# Shaping a nanobody to an Actinoplanes SH3 domain-containing protein

A phenylalanine stands on one strand of this site, with an isoleucine nearby and several tyrosines around it. The target is an SH3 domain-containing protein from Actinoplanes, and the binder is a nanobody. All structures and outcomes here are computed predictions, untested by experiment.

Target sequence: MRARTGAALAAITLATGGLVATTASPAAASCSHAHSFLDGYIGFISGTDAALRVGPHHTGTACRIVDRAYYGDAAQYHCYTSGSTYNGWSTWTWVYVPSLNKSGWVNDALLYGRGAVEEC

Starting nanobody: QVQLVESGGGLVQAGGSLRLSCAASGSTSSIDVVGWYRQAPGKERELVAAILVSVGPTYYADSVKGRFTISRDNAKNTVYLQMNSLKPEDTAVYYCAAQEYRGGFKYWGQGTQVTVSS

A model of the two together, with the target as the first chain:
């Protein structure tokens, strides 16, 4: 897993367990992100194609693509989180795509309505 | 500030057809997706069909594909659900719901009963 920030991922140990540097970005370098069905919207893919990824990043730490959906495919939006910026959008939505029978993170620039309105 | 009124429900024999209508009034210019949901007694509400009213992409649940058709009349701010080859398991209260672009609001109609007798 590659980190985007260039700062080493580090943990601060309690009470002097060692000198560590901590990156503060929530899940910015991670392809594992919690999600839940927050009764989201019935939406559609608005981009020519859209990668469904295991995490909300397409660059730096580029999260693996599990499948692709295409313009006009229906998508059930569950919740959004922050991630890498694509076409000016730093929010990503966890979606279920019935035509693929698969779920994943899609950048909100590629979703009609710009994805879910409820944060994960 | 959007009101949805469903109509067209009723009692029909298995194999028959019904057309449901969802007429929208009020501040409808922000509505971008209209869906039909149904809820049978003792079951959870389920999405049956949806349409992106501006450009027309549609969704259908597997249980209704090939039998139901969602469409829009752009002059009347009305969305239809044509239900063909009806089965007793289609018996439910059918609800229209409308979604605003980025607004987060989802408006619901009062529902219309569809009863399919065997």
């Amino acid at each position: 897993m590659r980190a985007r920030t260039g700062a080493a991922l580090a943990a601060i140990t309690l009470a002097t367990g060692g000198l560590v540097a901590t990156t503060a970005s929530p899940a910015a370098a991670s392809c594992s992100h919690a999600h839940s069905f927050l009764d989201g919207y019935i939406g559609f893919i608005s981009g020519t194609d859209a990668a469904l990824r295991v995490g909300p990043h397409h660059t730096g730490t580029a999260c693996r693509i599990v499948d692709r959906a295409y313009y006009g495919d229906a998508a059930q939006y569950h919740c959004y989180t922050s991630g890498s910026t694509y076409n000016g959008w730093s929010t990503w939505t966890w979606v279920y795509v019935p035509s693929l029978n698969k779920s994943g993170w899609v950048n909100d620039a590629l979703l009609y309505g710009r994805g879910a309105v409820e944060e994960c | 500030q959007v009101q949805l009124v469903e109509s067209g429900g009723g009692l029909v024999q298995a194999g028959g057809s019904l057309r449901l209508s969802c007429a929208a009034s009020g501040s409808t210019s922000s509505i971008d997706v209209v869906g039909w949901y149904r809820q049978a007694p003792g079951k959870e509400r389920e999405l049956v069909a949806a349409i992106l009213v501006s450009v027309g992409p549609t969704y259908y649940a597997d249980s209704v594909k090939g039998r139901f058709t969602i469409s829009r009349d752009n002059a009347k701010n009305t969305v239809y659900l044509q239900m063909n080859s009806l089965k007793p398991e289609d018996t439910a209260v059918y609800y229209c719901a409308a979604q605003e672009y980025r607004g987060g609001f989802k408006y619901w109609g009062q529902g219309t009963q569809v009863t399919v007798s065997s």

Numbering is sequential along each chain, rather than by an antibody scheme. Every swap is in the nanobody, and each candidate is compared with the working design, the best one so far.

## The CDR2 and CDR3 contacts

What happens when Y59W in CDR2 is paired with Q99L in CDR3? The pair is predicted to be very harmful, and the candidate has no reliable pose. The binder's Tyr59 rests against the target's Ala74 and Pro98, while its Gln99 lies against target Tyr41 and Ile42 and hydrogen-bonds to the Ile42 backbone. Leucine's side chain cannot make that bond, and tryptophan may be too bulky, so either could be responsible.

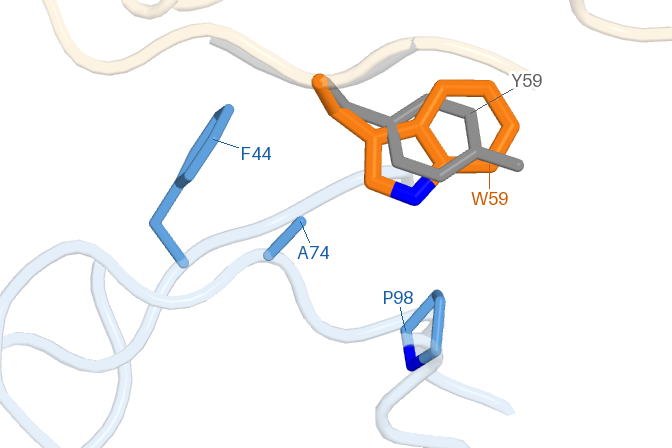
Y59W near target Phe44, Ala74 and Pro98, with the variant laid onto the earlier pose, the old side chain gray, the new one orange and target residues blue. In every panel, a dashed line is a polar contact in that particular model; some don't hold up in repeat predictions, and the text doesn't count them.

How does T58F in CDR2 fare with Y101K in CDR3? Together they are predicted to impair binding severely, leaving no dependable placement. The binder's Thr58 only grazes target Phe44, whereas its Tyr101 leans on target Tyr112 and Gly113. One swap adds a large ring and the other trades a ring for a charge, and their effects cannot be separated.

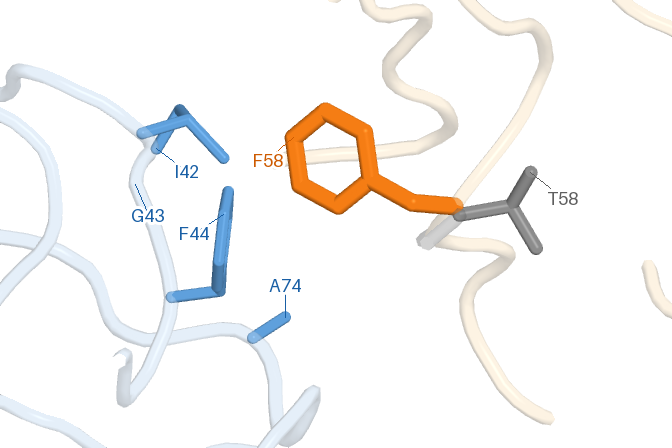
T58F beside target Ile42, Gly43, Phe44 and Ala74.

What about Y59E with G104N in CDR3? This candidate is predicted to impair binding greatly, and its position on the target is uncertain. Glutamate puts a charge where the binder's tyrosine covers the nonpolar side chains of target Ala74 and Pro98, plausibly a poor match. Asparagine may also restrict the loop at Gly104, which just brushes target Tyr41.

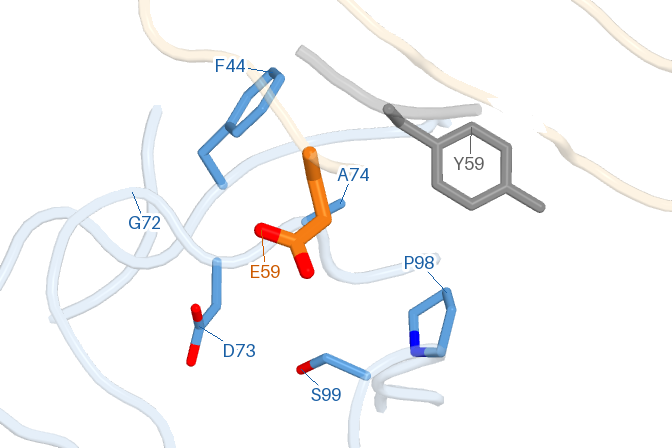
Y59E among target Phe44, Ala74, Pro98 and their neighbors.

What do V55I and P57F do in CDR2? They are predicted to improve binding, and both enter the working design. The binder's Pro57 contacts target Phe44 and Gly72; Phe57 keeps both and adds target Tyr71. Position 55 shifts from a faint touch on target Tyr71 to one on Tyr112. Fuller coverage of this aromatic patch is a likely explanation, though neither swap is tried alone.

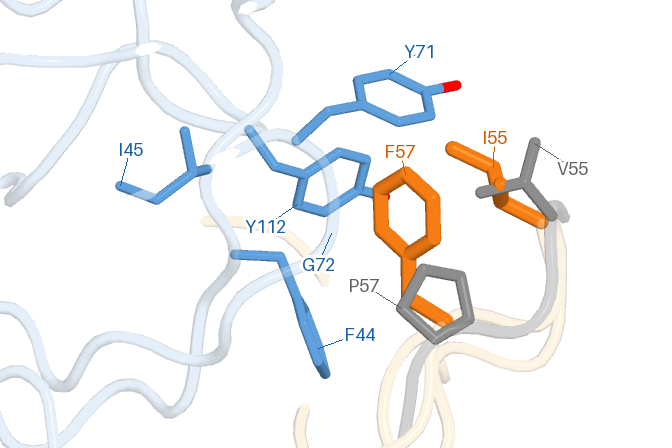
P57F and V55I with target Phe44, Ile45, Tyr71, Gly72 and Tyr112.

What follows from F57Y together with Y101S? The combination is predicted to be very harmful, with no trustworthy pose. Tyrosine adds a hydroxyl to the ring that meets target Phe44, Tyr71 and Gly72, and burying it without a partner could be costly. Serine meanwhile removes the binder's ring beside target Tyr112 and Gly113.

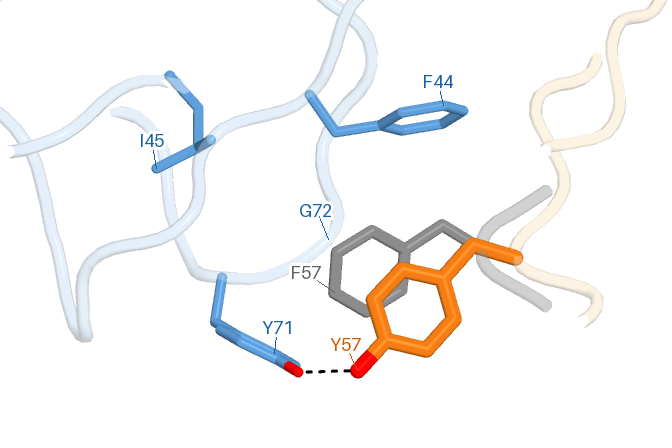
F57Y near target Phe44, Ile45, Tyr71 and Gly72.

Where do L52P in CDR2 and K106Q in CDR3 lead? They are predicted to impair binding, so the working design stands. Pro52 still contacts target Phe44 and Tyr112, as leucine does, but Gln106 gives up lysine's light touch on target Gly40. The binder's Ser54 gains a hydrogen bond to Tyr112 while its Tyr101 loses contact with that ring. Proline may distort CDR2, though these contacts do not settle the cause.

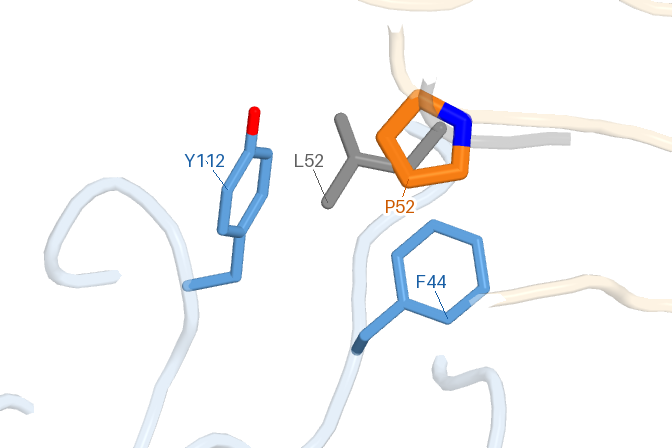
L52P with target Phe44 and Tyr112.

## Facing the target's Ile42 and Phe44

How is the interface affected by A50P in CDR2 and Q99W? The pair is predicted to be severely harmful, and no convincing complex forms in the model. The binder's Ala50 lightly touches target Ile42, and proline could disrupt the backbone there. Tryptophan replaces the glutamine that bonds to the Ile42 backbone with a much larger group, which may not fit against the strand.

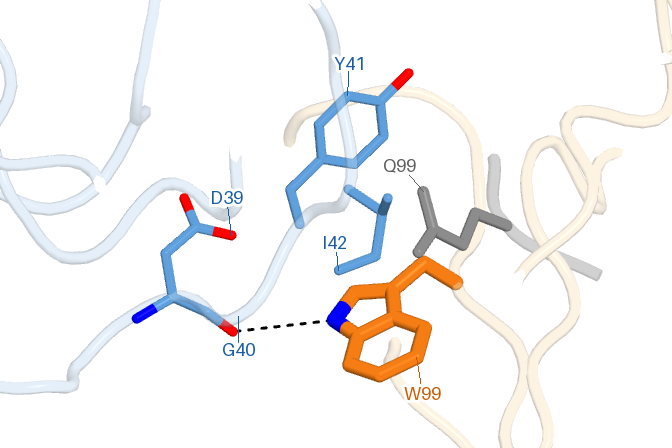
Q99W alongside target Asp39, Gly40, Tyr41 and Ile42.

What comes of V33Y in CDR1 with Y59S? A steep loss of binding is predicted, again without a reliable pose. The binder's Val33 now sits against target Ile42, where tyrosine may crowd the interface. Serine is probably too short to cover target Ala74 and Pro98. Three different replacements of Tyr59 have now fared badly, each alongside another swap.

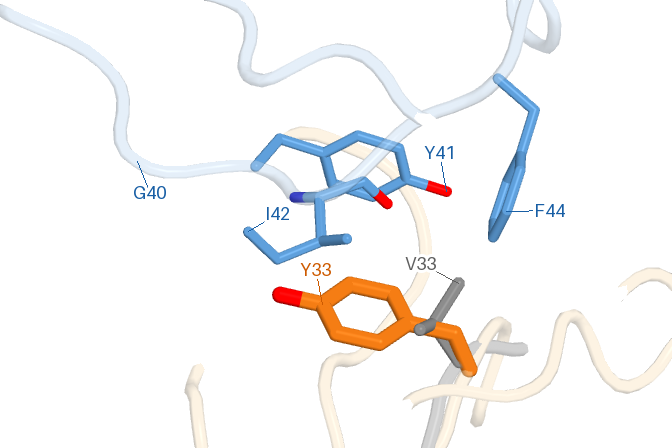
V33Y near target Gly40, Tyr41, Ile42 and Phe44, with the variant laid onto the earlier pose.

And A50V combined with F57Y? This too is predicted to be very harmful, leaving the placement unresolved. Valine adds branching next to target Ile42, and tyrosine again brings a hydroxyl toward target Phe44, Tyr71 and Gly72. Two poor candidates containing F57Y cast suspicion on that hydroxyl, but both candidates holding a swap at Ala50 have also done poorly.

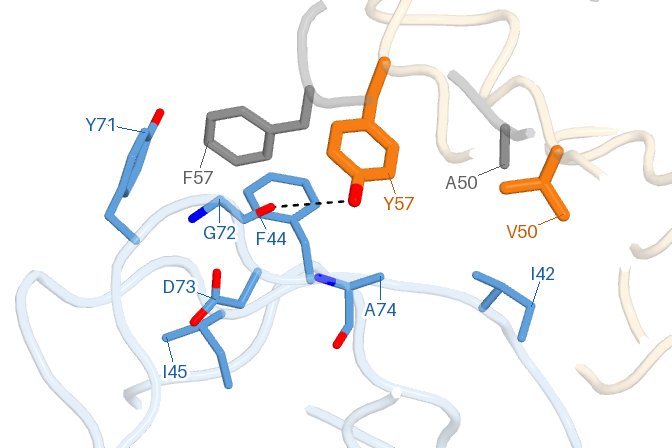
F57Y and A50V with target Ile42, Phe44, Tyr71, Gly72 and nearby residues.

## Around the target's Tyr112 and Gly113

What is the effect of F57L with Y101N? The pair is predicted to be harmless, with no gain to carry forward. The binder's Leu57 keeps phenylalanine's three contacts and also reaches target Tyr112, so an aromatic ring seems unnecessary here. Asn101 leaves target Tyr112 and Gly113 and only skims Tyr41, while the binder's Val33 loses target Ile42. Gains and losses may cancel.

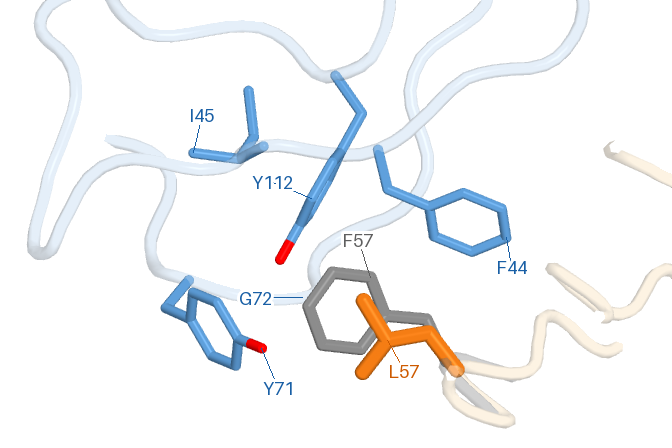
F57L among target Phe44, Ile45, Tyr71, Gly72 and Tyr112.

How about V53I in CDR2 with Y101A? Predicted binding hardly changes, and neither swap is kept. Position 53 has no lasting target contact with either side chain, and Ala101 retains only a trace of contact with target Gly113. The binder's Phe57 picks up target Tyr112 and its Tyr59 picks up Phe44, while its Val33 and Gln99 stop packing against Ile42. Its Arg102 trades one hydrogen bond to the Gly113 backbone for another made through its own backbone. The ring at 101 appears dispensable.

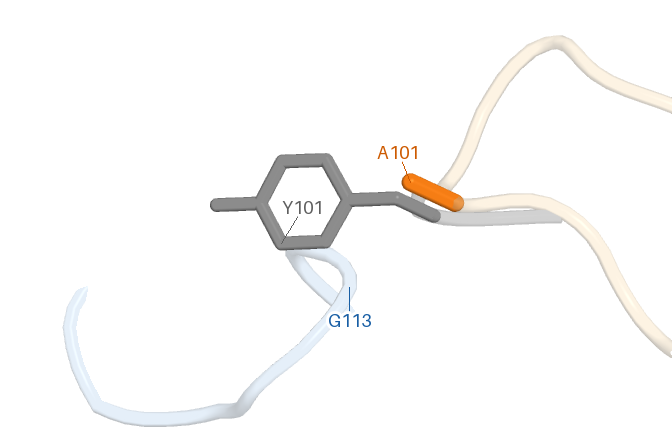
Y101A near target Gly113, with the old binder laid onto the new pose.

What does F57L do alongside G103S in CDR3? This pairing is predicted to be helpful and becomes the working design. Leu57 again spans target Phe44, Tyr71, Gly72 and Tyr112, and Ser103 brushes target Val117 where glycine has no steady contact. The binder's Val33 loses target Ile42, and its Tyr101 loses Tyr112. Since F57L gives no gain with Y101N, its partner seems to matter. Serine might steady CDR3, but its faint contact explains little.

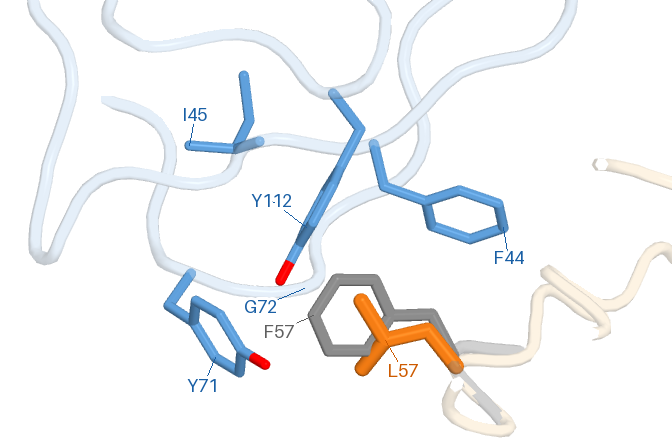
F57L with target Phe44, Ile45, Tyr71, Gly72 and Tyr112.

## From the target's Tyr41 across to Phe44

How does the design respond to D32R in CDR1 and I55S? The swaps are predicted to impair binding sharply. In the working design, Asp32 lies against target Tyr41 and hydrogen-bonds to it, and Ile55 rests on target Tyr112. Neither Arg32 nor Ser55 holds a contact. Arginine's length and reversed charge may not suit the first spot, and serine offers little nonpolar surface at the second.

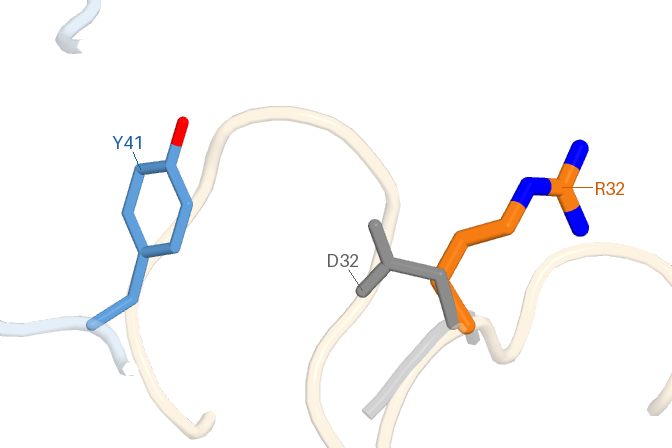
D32R beside target Tyr41.

What results from T58D with E100A in CDR3? They are predicted to be harmless but no better, and are left behind. The binder's Thr58 grazes target Phe44 and Gly72, and aspartate grazes only Phe44. Position 100 just touches target Tyr41 as either glutamate or alanine. Such marginal contacts probably explain why one charge can be added and another removed.

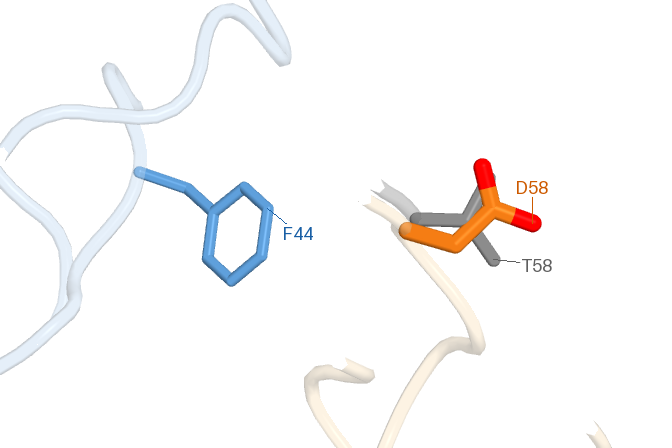
T58D beside target Phe44.

What happens with L52K and E100D? The candidate is predicted to bind about as well, so the working design is unchanged. Lys52 keeps leucine's contacts with target Phe44 and Tyr112, perhaps by laying its hydrocarbon stem along the rings. Asp100 remains at the fringe of target Tyr41. The binder's Val33 gains Phe44, and its Arg102 loses a hydrogen bond to the target's Gly113 backbone.

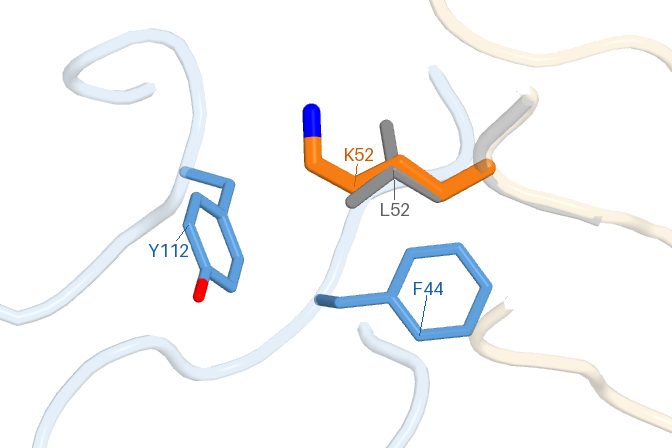
L52K with target Phe44 and Tyr112.

Where does A50T with L52G leave things? The pair is predicted to be highly harmful, and no pose can be trusted. Glycine removes the side chain that bridges target Phe44 and Tyr112, contacts that leucine, lysine and proline all make. Threonine enlarges the binder's Ala50 next to target Ile42 and Phe44. A gap, crowding or both could account for the result.

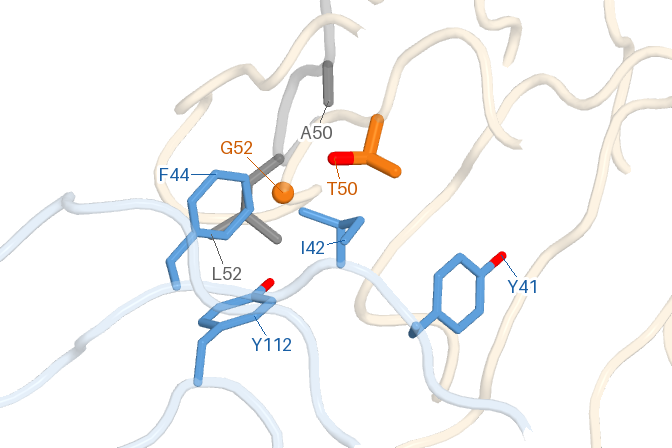
A50T and L52G near target Tyr41, Ile42, Phe44 and Tyr112.

## CDR3 and the target's Asp39

What do Y101A and G104H do together? They are predicted to improve binding, and both join the working design. The binder's Gly104 barely reaches target Asp39, whereas His104 hydrogen-bonds to it and nestles against Asp39, Tyr41, Ala116 and Val117. Ala101 drops tyrosine's slight touch on target Gly113. The binder's Val33 gains target Phe44, and its Arg102 loses the bond to the Gly113 backbone. Histidine, a ring that can also donate a hydrogen bond, is the likelier source of the gain, although it is not isolated.

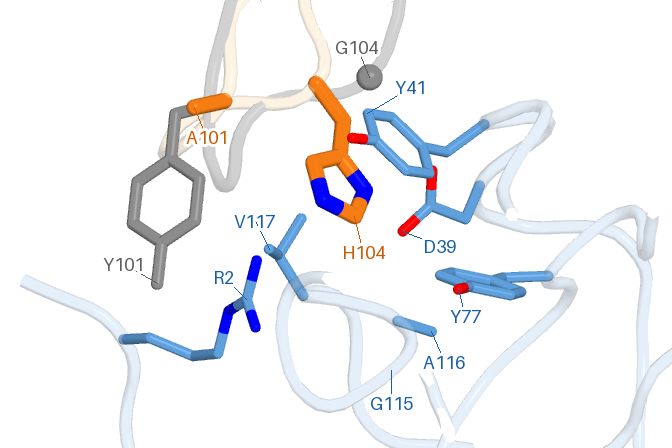
G104H and Y101A with target Asp39, Tyr41, Ala116, Val117 and surrounding residues.

What is the effect of V33I with H104G? This candidate is predicted to impair binding heavily and is not kept. Ile33 contacts target Phe44 just as valine does, but Gly104 loses the bond to target Asp39 and only skims Tyr41 and Val117. The binder's Asp32 and Gln99 also lose their packing on target Tyr41 and Ile42 respectively, though its Tyr59 gains Phe44. This supports a role for histidine, without clearing the larger side chain at 33.

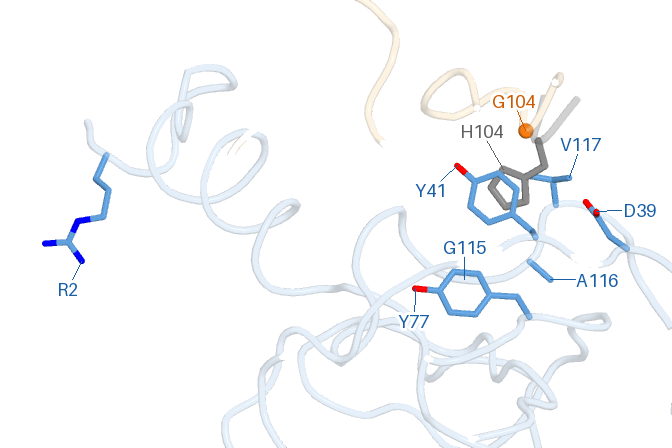
H104G near target Asp39, Tyr41, Ala116, Val117 and their neighbors.

## The whole interface

The best design overall carries V55I, P57L (by way of phenylalanine), Y101A, G103S and G104H. It is predicted to bind far better than the starting nanobody, and its interface is modelled with confidence.

Final nanobody: QVQLVESGGGLVQAGGSLRLSCAASGSTSSIDVVGWYRQAPGKERELVAAILVSIGLTYYADSVKGRFTISRDNAKNTVYLQMNSLKPEDTAVYYCAAQEARSHFKYWGQGTQVTVSS

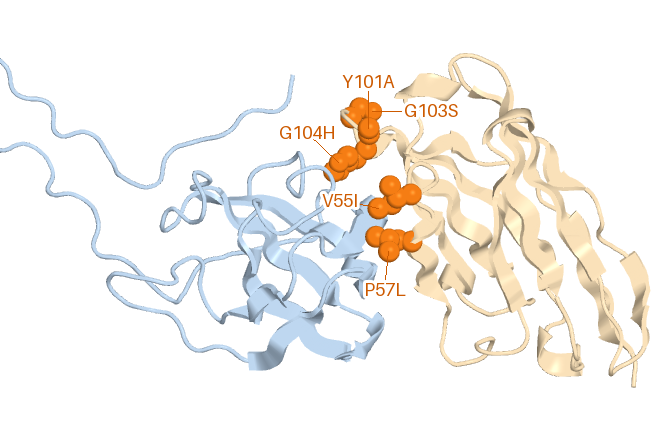
The final complex, with the target pale blue, the binder pale orange and side chains that differ from the start as orange spheres.

The predictions favor nonpolar cover for the target's Phe44, Tyr71 and Tyr112. Binder Leu57 reaches all three, supported by Val33 on Phe44, Ile55 on Tyr112, and a side chain of some length at 52, leucine or lysine. On the flanks, binder Tyr59 covers target Ala74 and Pro98, and framework Leu47 meets target Ile42.

Along the target's Asp39 to Ile42 stretch, they favor side chains that form hydrogen bonds. Binder His104 pairs with Asp39, Lys106 with the Gly40 backbone, Asp32 with Tyr41, and Gln99 with the Ile42 backbone. Position 100 tolerates alanine or aspartate, and 101 needs no ring.

The predictions argue against replacing binder Tyr59, Gln99 or Asp32, enlarging Ala50 or Val33, putting tyrosine at 57, phenylalanine at 58, serine at 55 or proline or glycine at 52, and taking away His104. Because every swap comes with a partner, each of these cautions is an inference.